Designing a minibinder for the UPF0102 protein A2341_10860

The target is the bacterial UPF0102 protein A2341_10860.

Target sequence: MRETTTRRGQRAESLAATYLEGLGYRIVARNFHARGGEIDIIAFDGEVLCFVEVRSRQGVKFGTPLETIDRRKIRRVATAARSYLEKLERPWPRMRFDAVGIVMSVPPNIELVRDAFEAG

Starting binder sequence: PSEEERRRATEEAIAHIRGQGAAILTEARELKAEGELETGISSALEVRDRLLFKYRDNPEAQAETVKVFAEVLRRI

Predicted complex (target, then binder):
């Protein structure tokens, strides 16, 4: 079975969403775009509003998908998160930046890091 | 590790197990719909076995893995 890069990326995000829902997260947005940034998944973990980055790679042993997230990506996520928060009726909830790493093997290997990075 | 740290680790393990179960059930059902039921079943068993090994020192997580994946296999 052959997959394109675009279809593989959509599959990884869907796996992440299903995984997070299984943990009890409540997803409120996917593929949120704002000027200067984007967020793959926005969800509540209880009362905490989580901005979730999904990282994936093909089944390779070396390194994890959740290696250090570079500064420019962090700024793009932070920009989009601010845009999302400014649209909330109020008040701003407690917030967290999470990451889901997926090795796209059969079966896939899925890991979550809560509080994976700080925007600032 | 403190008793609180052990409790938190167990809570995290249980959440992870449930998330993995939800994800693999969805994937196995997609494989079934594509005519690859056997692959879906073996994938679910492989995830189960990985979790049993990962949490080999945590009896509560072991029990949760068995429970979650019995349900996954039943629902494929």
């Amino acid at each position: 079975m052959r997959e394109t890069t675009t279809r593989r990326g959509q599959r990884a995000e869907s796996l992440a969403a299903t995984y997070l829902e299984g943990l009890g997260y409540r997803i409120v947005a996917r593929n949120f775009h704002a000027r200067g940034g984007e967020i793959d998944i926005i969800a509540f973990d209880g009362e905490v509003l989580c901005f979730v980055e999904v990282r994936s790679r093909q089944g390779v042993k070396f390194g994890t998908p959740l290696e250090t997230i570079d500064r420019r990506k962090i700024r793009r996520v932070a920009t989009a998160a601010r845009s999302y928060l400014e649209k909330l009726e109020r008040p701003w909830p407690r917030m967290r930046f999470d990451a889901v790493g997926i090795v796209m093997s059969v079966p896939p290997n899925i890991e979550l890091v809560r509080d994976a990075f700080e925007a600032g | 590790p403190s008793e609180e740290e052990r409790r938190r680790a167990t809570e995290e393990a249980i959440a992870h197990i449930r998330g993995q179960g939800a994800a693999i059930l969805t994937e196995a059902r997609e494989l079934k719909a594509e005519g690859e039921l056997e692959t879906g079943i073996s994938s679910a068993l492989e995830v189960r076995d990985r979790l049993l090994f990962k949490y080999r020192d945590n009896p509560e997580a072991q029990a949760e893995t068995v429970k979650v994946f019995a349900e996954v296999l039943r629902r494929i």

All structures here are computer models, and the binding outcomes are predicted from them rather than measured.

What happens in round 1, when the binder's glutamine 20 changes to isoleucine and its lysine 54 to arginine?

Prediction: The pair is computed to be highly favorable and becomes the baseline, the design on which further replacements are made. In the binder's first helix, Gln20 rests against target Tyr19, while Ile20 reaches both Tyr19 and Ile110. In the second helix, Lys54 has no lasting partner, but Arg54 forms a salt bridge with target Glu111. Binder Ile24 also settles against target Pro108. Either nonpolar packing or charge pairing could account for the gain.

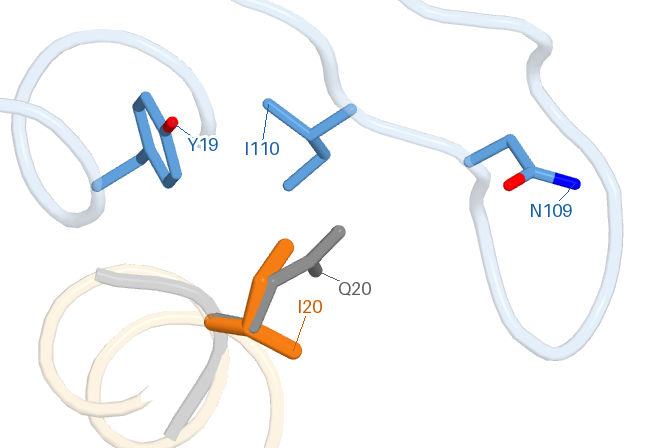
Binder glutamine 20 to isoleucine, with the old side chain in gray, the new one in orange, and target Tyr19, Asn109 and Ile110 in blue. The close-ups each come from a single predicted structure, whose polar contacts are dashed; the text follows the consensus of the predictions, so the two can differ.

How does the binder fare in round 2 with threonine 26 to histidine and arginine 50 to methionine?

Prediction: It is a poorer predicted binder, so the baseline stays. On the first helix, Thr26 grazes target Thr18, and His26 only brushes Ser14, Leu15 and Thr18. On the second, Met50 gives up the faint contacts of Arg50 with target Pro107, Pro108 and Asn109. Binder Ala23 gains packing with target Tyr19, and binder Glu30 a salt bridge with target Arg11, so added contacts need not mean a better design.

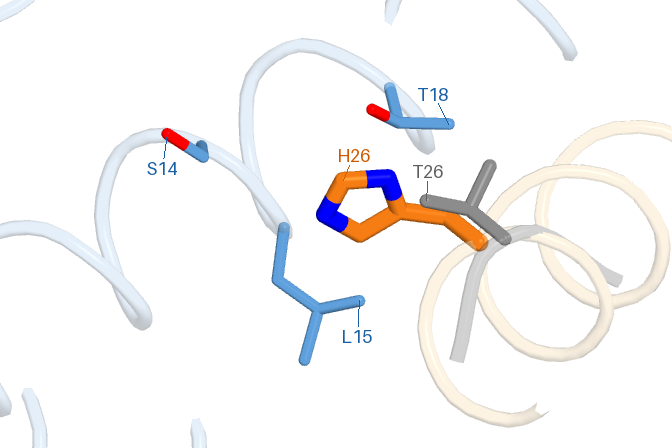
Binder threonine 26 to histidine, beside target Ser14, Leu15 and Thr18.

Round 3 changes glutamate 27 to lysine in the binder's first helix. What follows?

Prediction: Binding is predicted to weaken greatly, and the replacement is dropped. Glu27 forms a salt bridge with target Arg11, whereas the lysine variant cannot be placed reliably on the target. A likely reason is that an attraction between opposite charges becomes a repulsion between two positive ones.

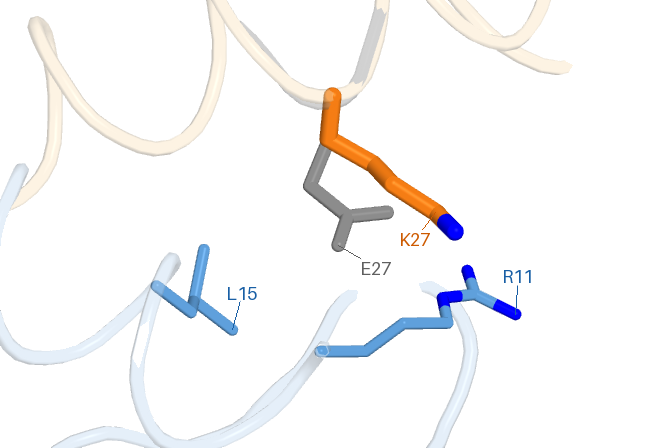
Binder glutamate 27 to lysine, overlaid on the earlier design's pose, with target Arg11 and Leu15.

What does glutamate 46 to aspartate, in the binder's second helix, do in round 4?

Prediction: By the model, this variant is far less likely to bind, and Glu46 stays. Glutamate lies against Pro107 in a target loop, but with aspartate the binder's position becomes uncertain. Aspartate keeps the charge and is one carbon shorter, which suggests that reach matters here.

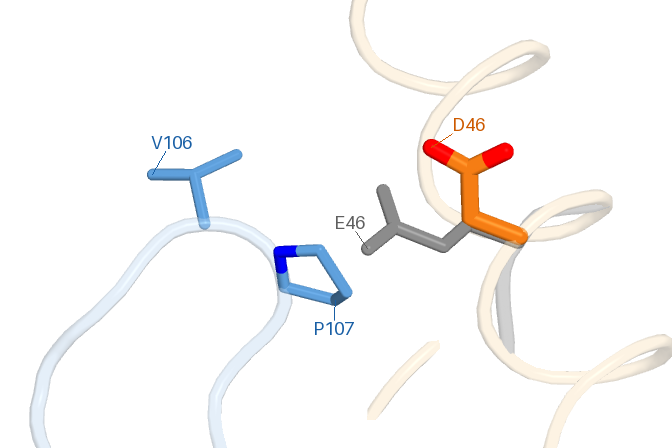
Binder glutamate 46 to aspartate, overlaid on the earlier design's pose, with target Val106 and Pro107.

In round 5, what comes of changing the binder's isoleucine 20 to tryptophan?

Prediction: The replacement is predicted to strengthen binding and enters the baseline. Trp20 keeps isoleucine's contacts with target Tyr19 and Ile110 and adds Pro108 and Asn109. Its broad ring system plausibly suits a patch where the target's helix, loop and strand meet. Elsewhere, binder Ala23 gains packing with target Tyr19 and binder Glu34 a salt bridge with target Arg11, while binder His16 loses its hydrogen bond and packing with that tyrosine.

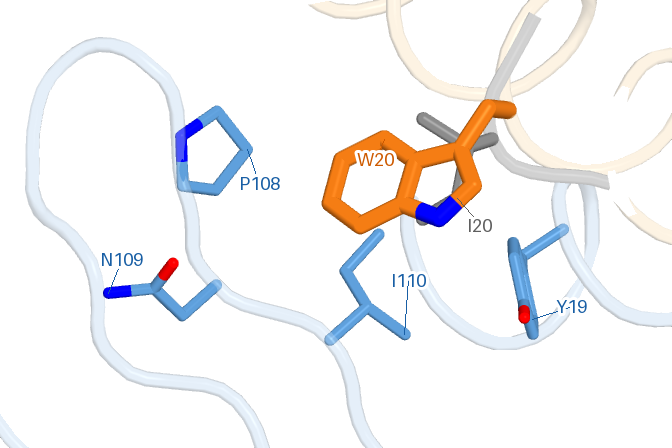
Binder isoleucine 20 to tryptophan, with target Tyr19, Pro108, Asn109 and Ile110.

Round 6 takes alanine 15 to arginine in the binder's first helix. How does it compare?

Prediction: Computed binding is about the same, and the baseline keeps alanine. Ala15 sits against target Leu23, while Arg15 only skims Gly22 and Leu23. The long, charged side chain may be tolerated because it can extend toward water.

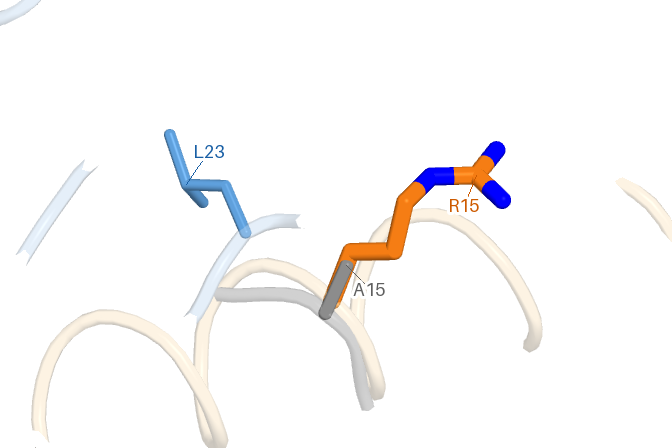
Binder alanine 15 to arginine, next to target Leu23.

What is the effect in round 7 of glycine 19 to leucine together with alanine 23 to tyrosine, both in the binder's first helix?

Prediction: The combination is computed to be very unfavorable and is set aside. Gly19 lightly touches target Thr18, Tyr19, Gly22 and Leu23, and binder Ala23 nestles against target Leu15 and Tyr19. The variant yields no dependable complex. Small residues probably let the two helices approach closely, although neither enlargement can be blamed alone.

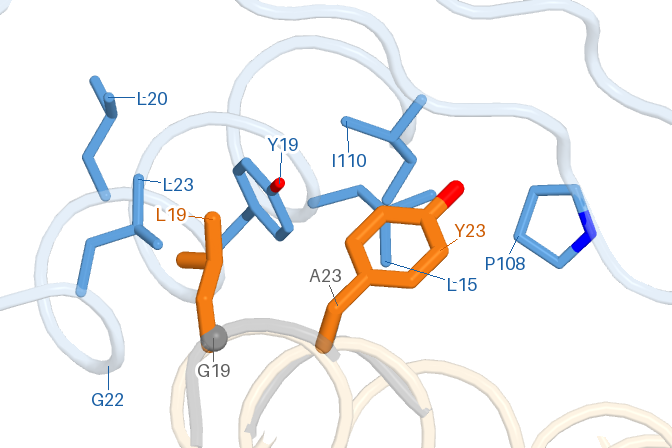
Binder glycine 19 to leucine and alanine 23 to tyrosine, overlaid on the earlier design's pose, with target residues including Leu15, Tyr19, Gly22 and Leu23.

How does round 8 turn out, with the binder's arginine 50 changed to glutamine?

Prediction: This is a much poorer predicted binder, and Arg50 remains. Arginine only brushes target Pro107 and Pro108, yet with glutamine the model finds no convincing way to seat the binder. Such slight contacts do not explain so large a loss.

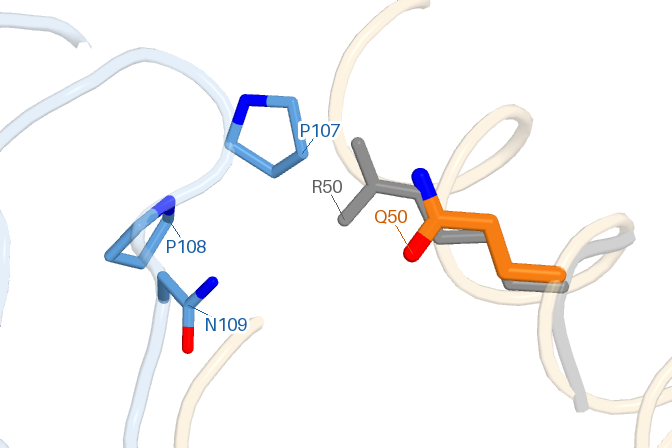
Binder arginine 50 to glutamine, near target Pro107, Pro108 and Asn109.

Round 9 combines alanine 15 to methionine with alanine 23 to valine. How does the binder respond?

Prediction: It is far less likely to bind, by the model, and both alanines stay. In the baseline, Ala15 meets target Leu23, and Ala23 meets target Leu15 and Tyr19. The variant's placement is too uncertain to assign contacts. Since position 15 tolerates arginine, crowding by the branched Val23 is the likelier cause, though it is not tested alone.

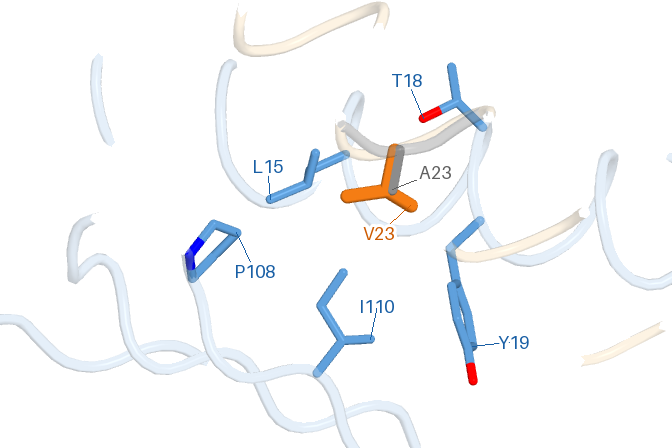
Binder alanine 23 to valine, overlaid on the earlier design's pose, with target Leu15, Thr18, Tyr19, Pro108 and Ile110.

What happens in round 10 with valine 47 to lysine in the binder's second helix?

Prediction: Binding is expected to weaken sharply, so the baseline is unchanged. Val47 presses against target Pro107, and the lysine variant has no trustworthy bound arrangement. A compact hydrocarbon side chain probably suits the proline ring better than a long one whose charge is costly to bury.

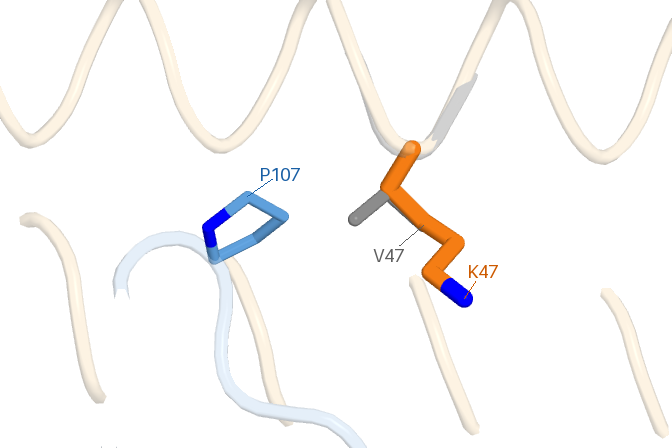
Binder valine 47 to lysine, beside target Pro107.

Round 11 changes glutamate 46 to aspartate in a binder that now carries Trp20. What is the result?

Prediction: The replacement is again computed to be strongly unfavorable and is discarded. Where Glu46 fits against target Pro107, Asp46 hardly reaches it. This supports the idea that side-chain length matters at this position.

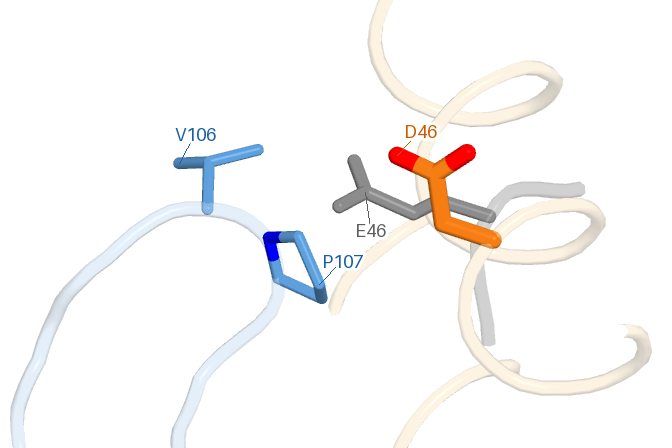
Binder glutamate 46 to aspartate, with target Val106 and Pro107.

How do histidine 16 to leucine and glutamate 46 to leucine affect the binder in round 12?

Prediction: Together they make a far poorer predicted binder, and neither is kept. Like His16, Leu16 on the first helix makes only glancing contact with target Tyr19 and Leu23. Like Glu46, Leu46 lies against target Pro107. These similar contacts leave the loss unexplained, and either replacement could be responsible.

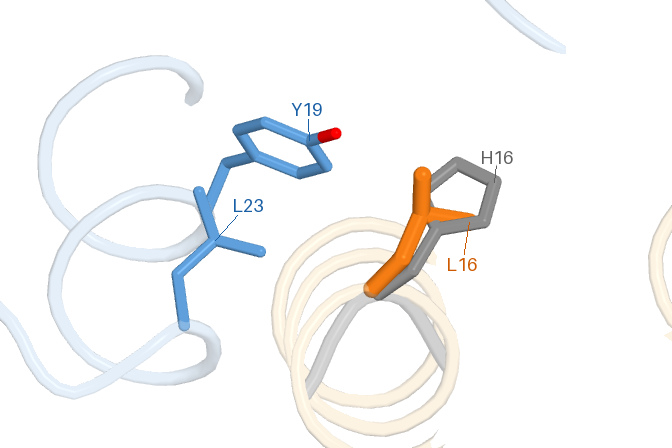
Binder histidine 16 to leucine, near target Tyr19 and Leu23.

In round 13, alanine 22 changes to glutamate in the binder's first helix. What does that do?

Prediction: The model makes binding much less likely, and Ala22 is retained. Alanine rests on target Thr18, whereas glutamate lies against target Gly22 instead. A larger, charged group may fit badly so close to the target helix, where it gains no salt bridge or hydrogen bond.

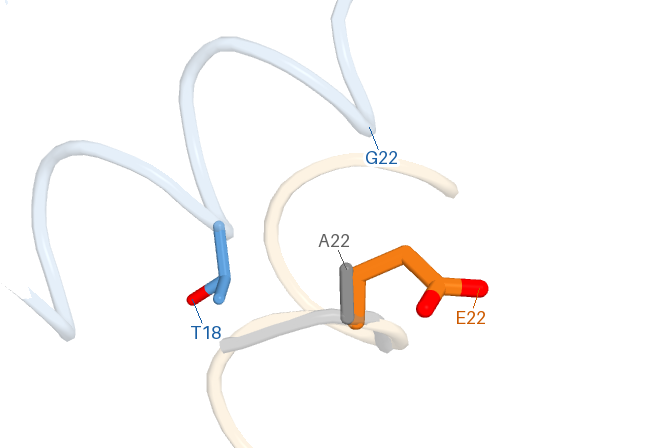
Binder alanine 22 to glutamate, with target Thr18 and Gly22.

What does round 14 show for the binder's glutamate 46 to methionine?

Prediction: It is predicted to weaken binding, though less severely than aspartate, and the baseline holds. Met46 contacts target Pro107 just as Glu46 does, so packing alone does not explain the difference. With aspartate, methionine and the leucine-containing pair all falling short, this position seems to favor glutamate's length and acidic tip together.

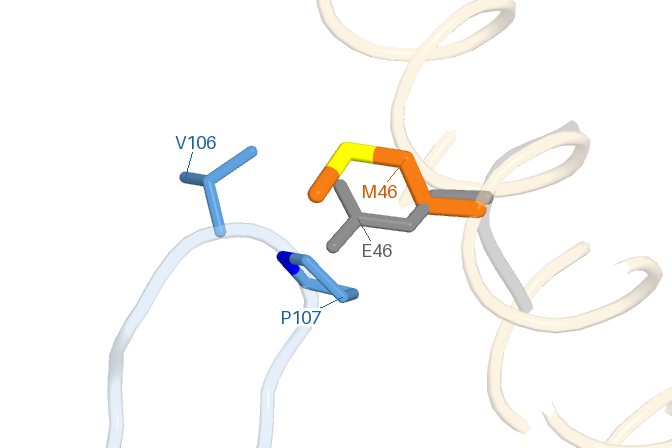
Binder glutamate 46 to methionine, beside target Val106 and Pro107.

Round 15 changes the binder's threonine 26 to glutamate. How does it fare?

Prediction: This is a better predicted binder, and it becomes the baseline. Thr26 leans only on target Thr18. Glu26 lies along target Ser14, Leu15 and Thr18 and forms hydrogen bonds with Ser14 and Thr18. Its reach and its carboxylate, a good acceptor for hydroxyl groups, probably suit this polar patch, which histidine merely brushes in round 2.

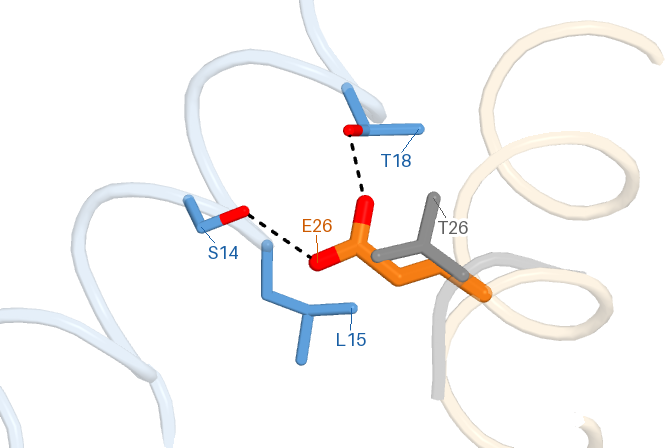
Binder threonine 26 to glutamate, with target Ser14, Leu15 and Thr18.

What follows in round 16 from serine 43 to alanine in the binder's second helix?

Prediction: Modeled binding is essentially unchanged, and the baseline keeps serine. Both side chains sit against target Pro107, suggesting that the hydroxyl adds little. Binder Ile24 loses its packing with target Pro108, and binder Glu34 its salt bridge with target Arg11, so these contacts may be dispensable too.

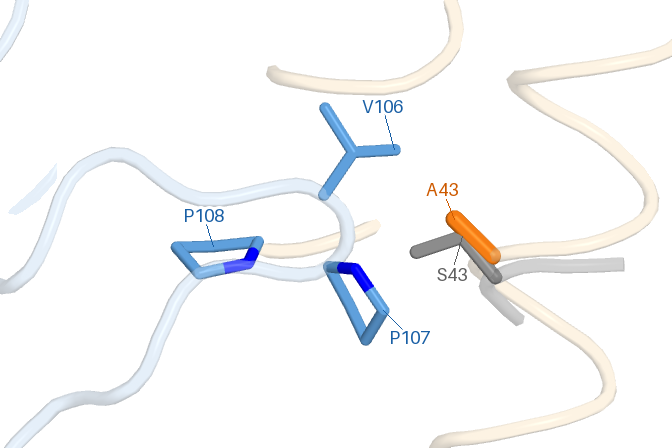
Binder serine 43 to alanine, near target Val106, Pro107 and Pro108.

With Glu26 in place, what does the binder's tryptophan 20 to isoleucine do in round 17?

Prediction: The reversal is computed to be highly unfavorable, and Trp20 stays. Ile20 holds on to target Tyr19 and Ile110 but gives up Pro108 and Asn109, and binder Glu26 loses its packing with target Leu15. Binder His16 regains its hydrogen bond and packing with target Tyr19, apparently without making up for tryptophan's wider coverage.

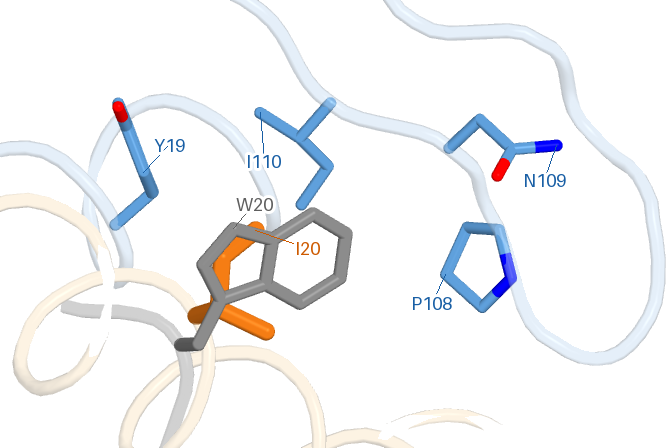
Binder tryptophan 20 to isoleucine, with target Tyr19, Pro108, Asn109 and Ile110.

How does the binder respond in round 18 to changing arginine 50 to glutamate?

Prediction: Binding is predicted to weaken greatly, and the replacement is not adopted. Arg50 just grazes target Pro107, and Glu50 has no persistent contact, a small difference for so large an effect. Every variant lacking this arginine does worse, so its positive charge may matter at longer range or help support the binder's own fold.

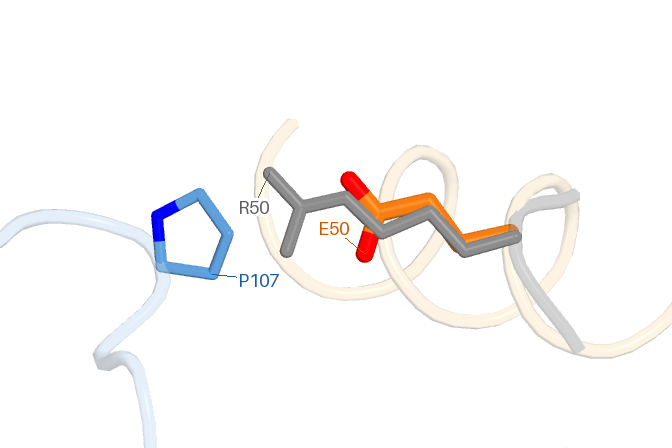
Binder arginine 50 to glutamate, near target Pro107.

The best design overall is the baseline from round 15, a far better predicted binder than the start, with a confidently modeled interface. Its net replacements are glutamine 20 to tryptophan, threonine 26 to glutamate and lysine 54 to arginine.

Final binder sequence: PSEEERRRATEEAIAHIRGWGAAILEEARELKAEGELETGISSALEVRDRLLFRYRDNPEAQAETVKVFAEVLRRI

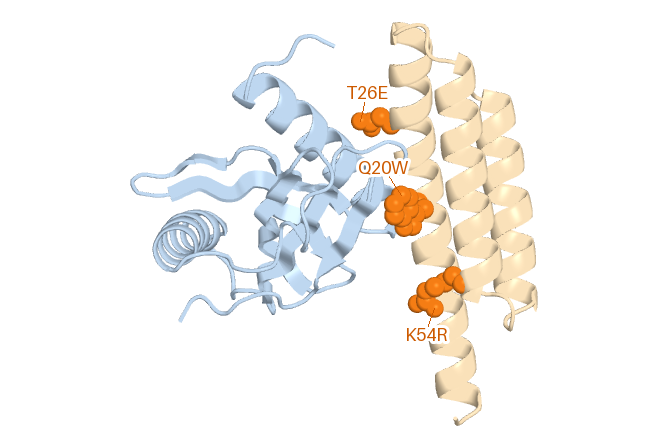
The whole final complex, with the target in pale blue, the binder in pale orange and the side chains that differ from the start as orange spheres.

Against this target, the predictions favor a broad aromatic side chain at binder position 20, where tryptophan spans target Tyr19, Pro108, Asn109 and Ile110. At binder position 26 they favor glutamate, hydrogen bonded to target Ser14 and Thr18. Small residues appear to suit binder positions 19, 22 and 23, facing the target helix, although the evidence for 19 and 23 comes only from paired replacements. Acidic residues seem preferable near target Arg11, which pairs with binder Glu27 early on and with binder Glu34 in the final complex, where Glu27 rests on target Pro108.

On the binder's second helix, the predictions favor surrounding target Pro107 with a small serine or alanine at 43, glutamate at 46 and nonpolar valine at 47. They also favor keeping binder Arg50 despite its slight contact. Binder Arg54 is never tested alone, and its salt bridge is not among the final contacts. The changes to avoid in the binder, by the model, are added bulk at the small positions facing the target helix, lysine at 27 or 47, a shorter or nonpolar side chain at 46, and the loss of Trp20 or Arg50.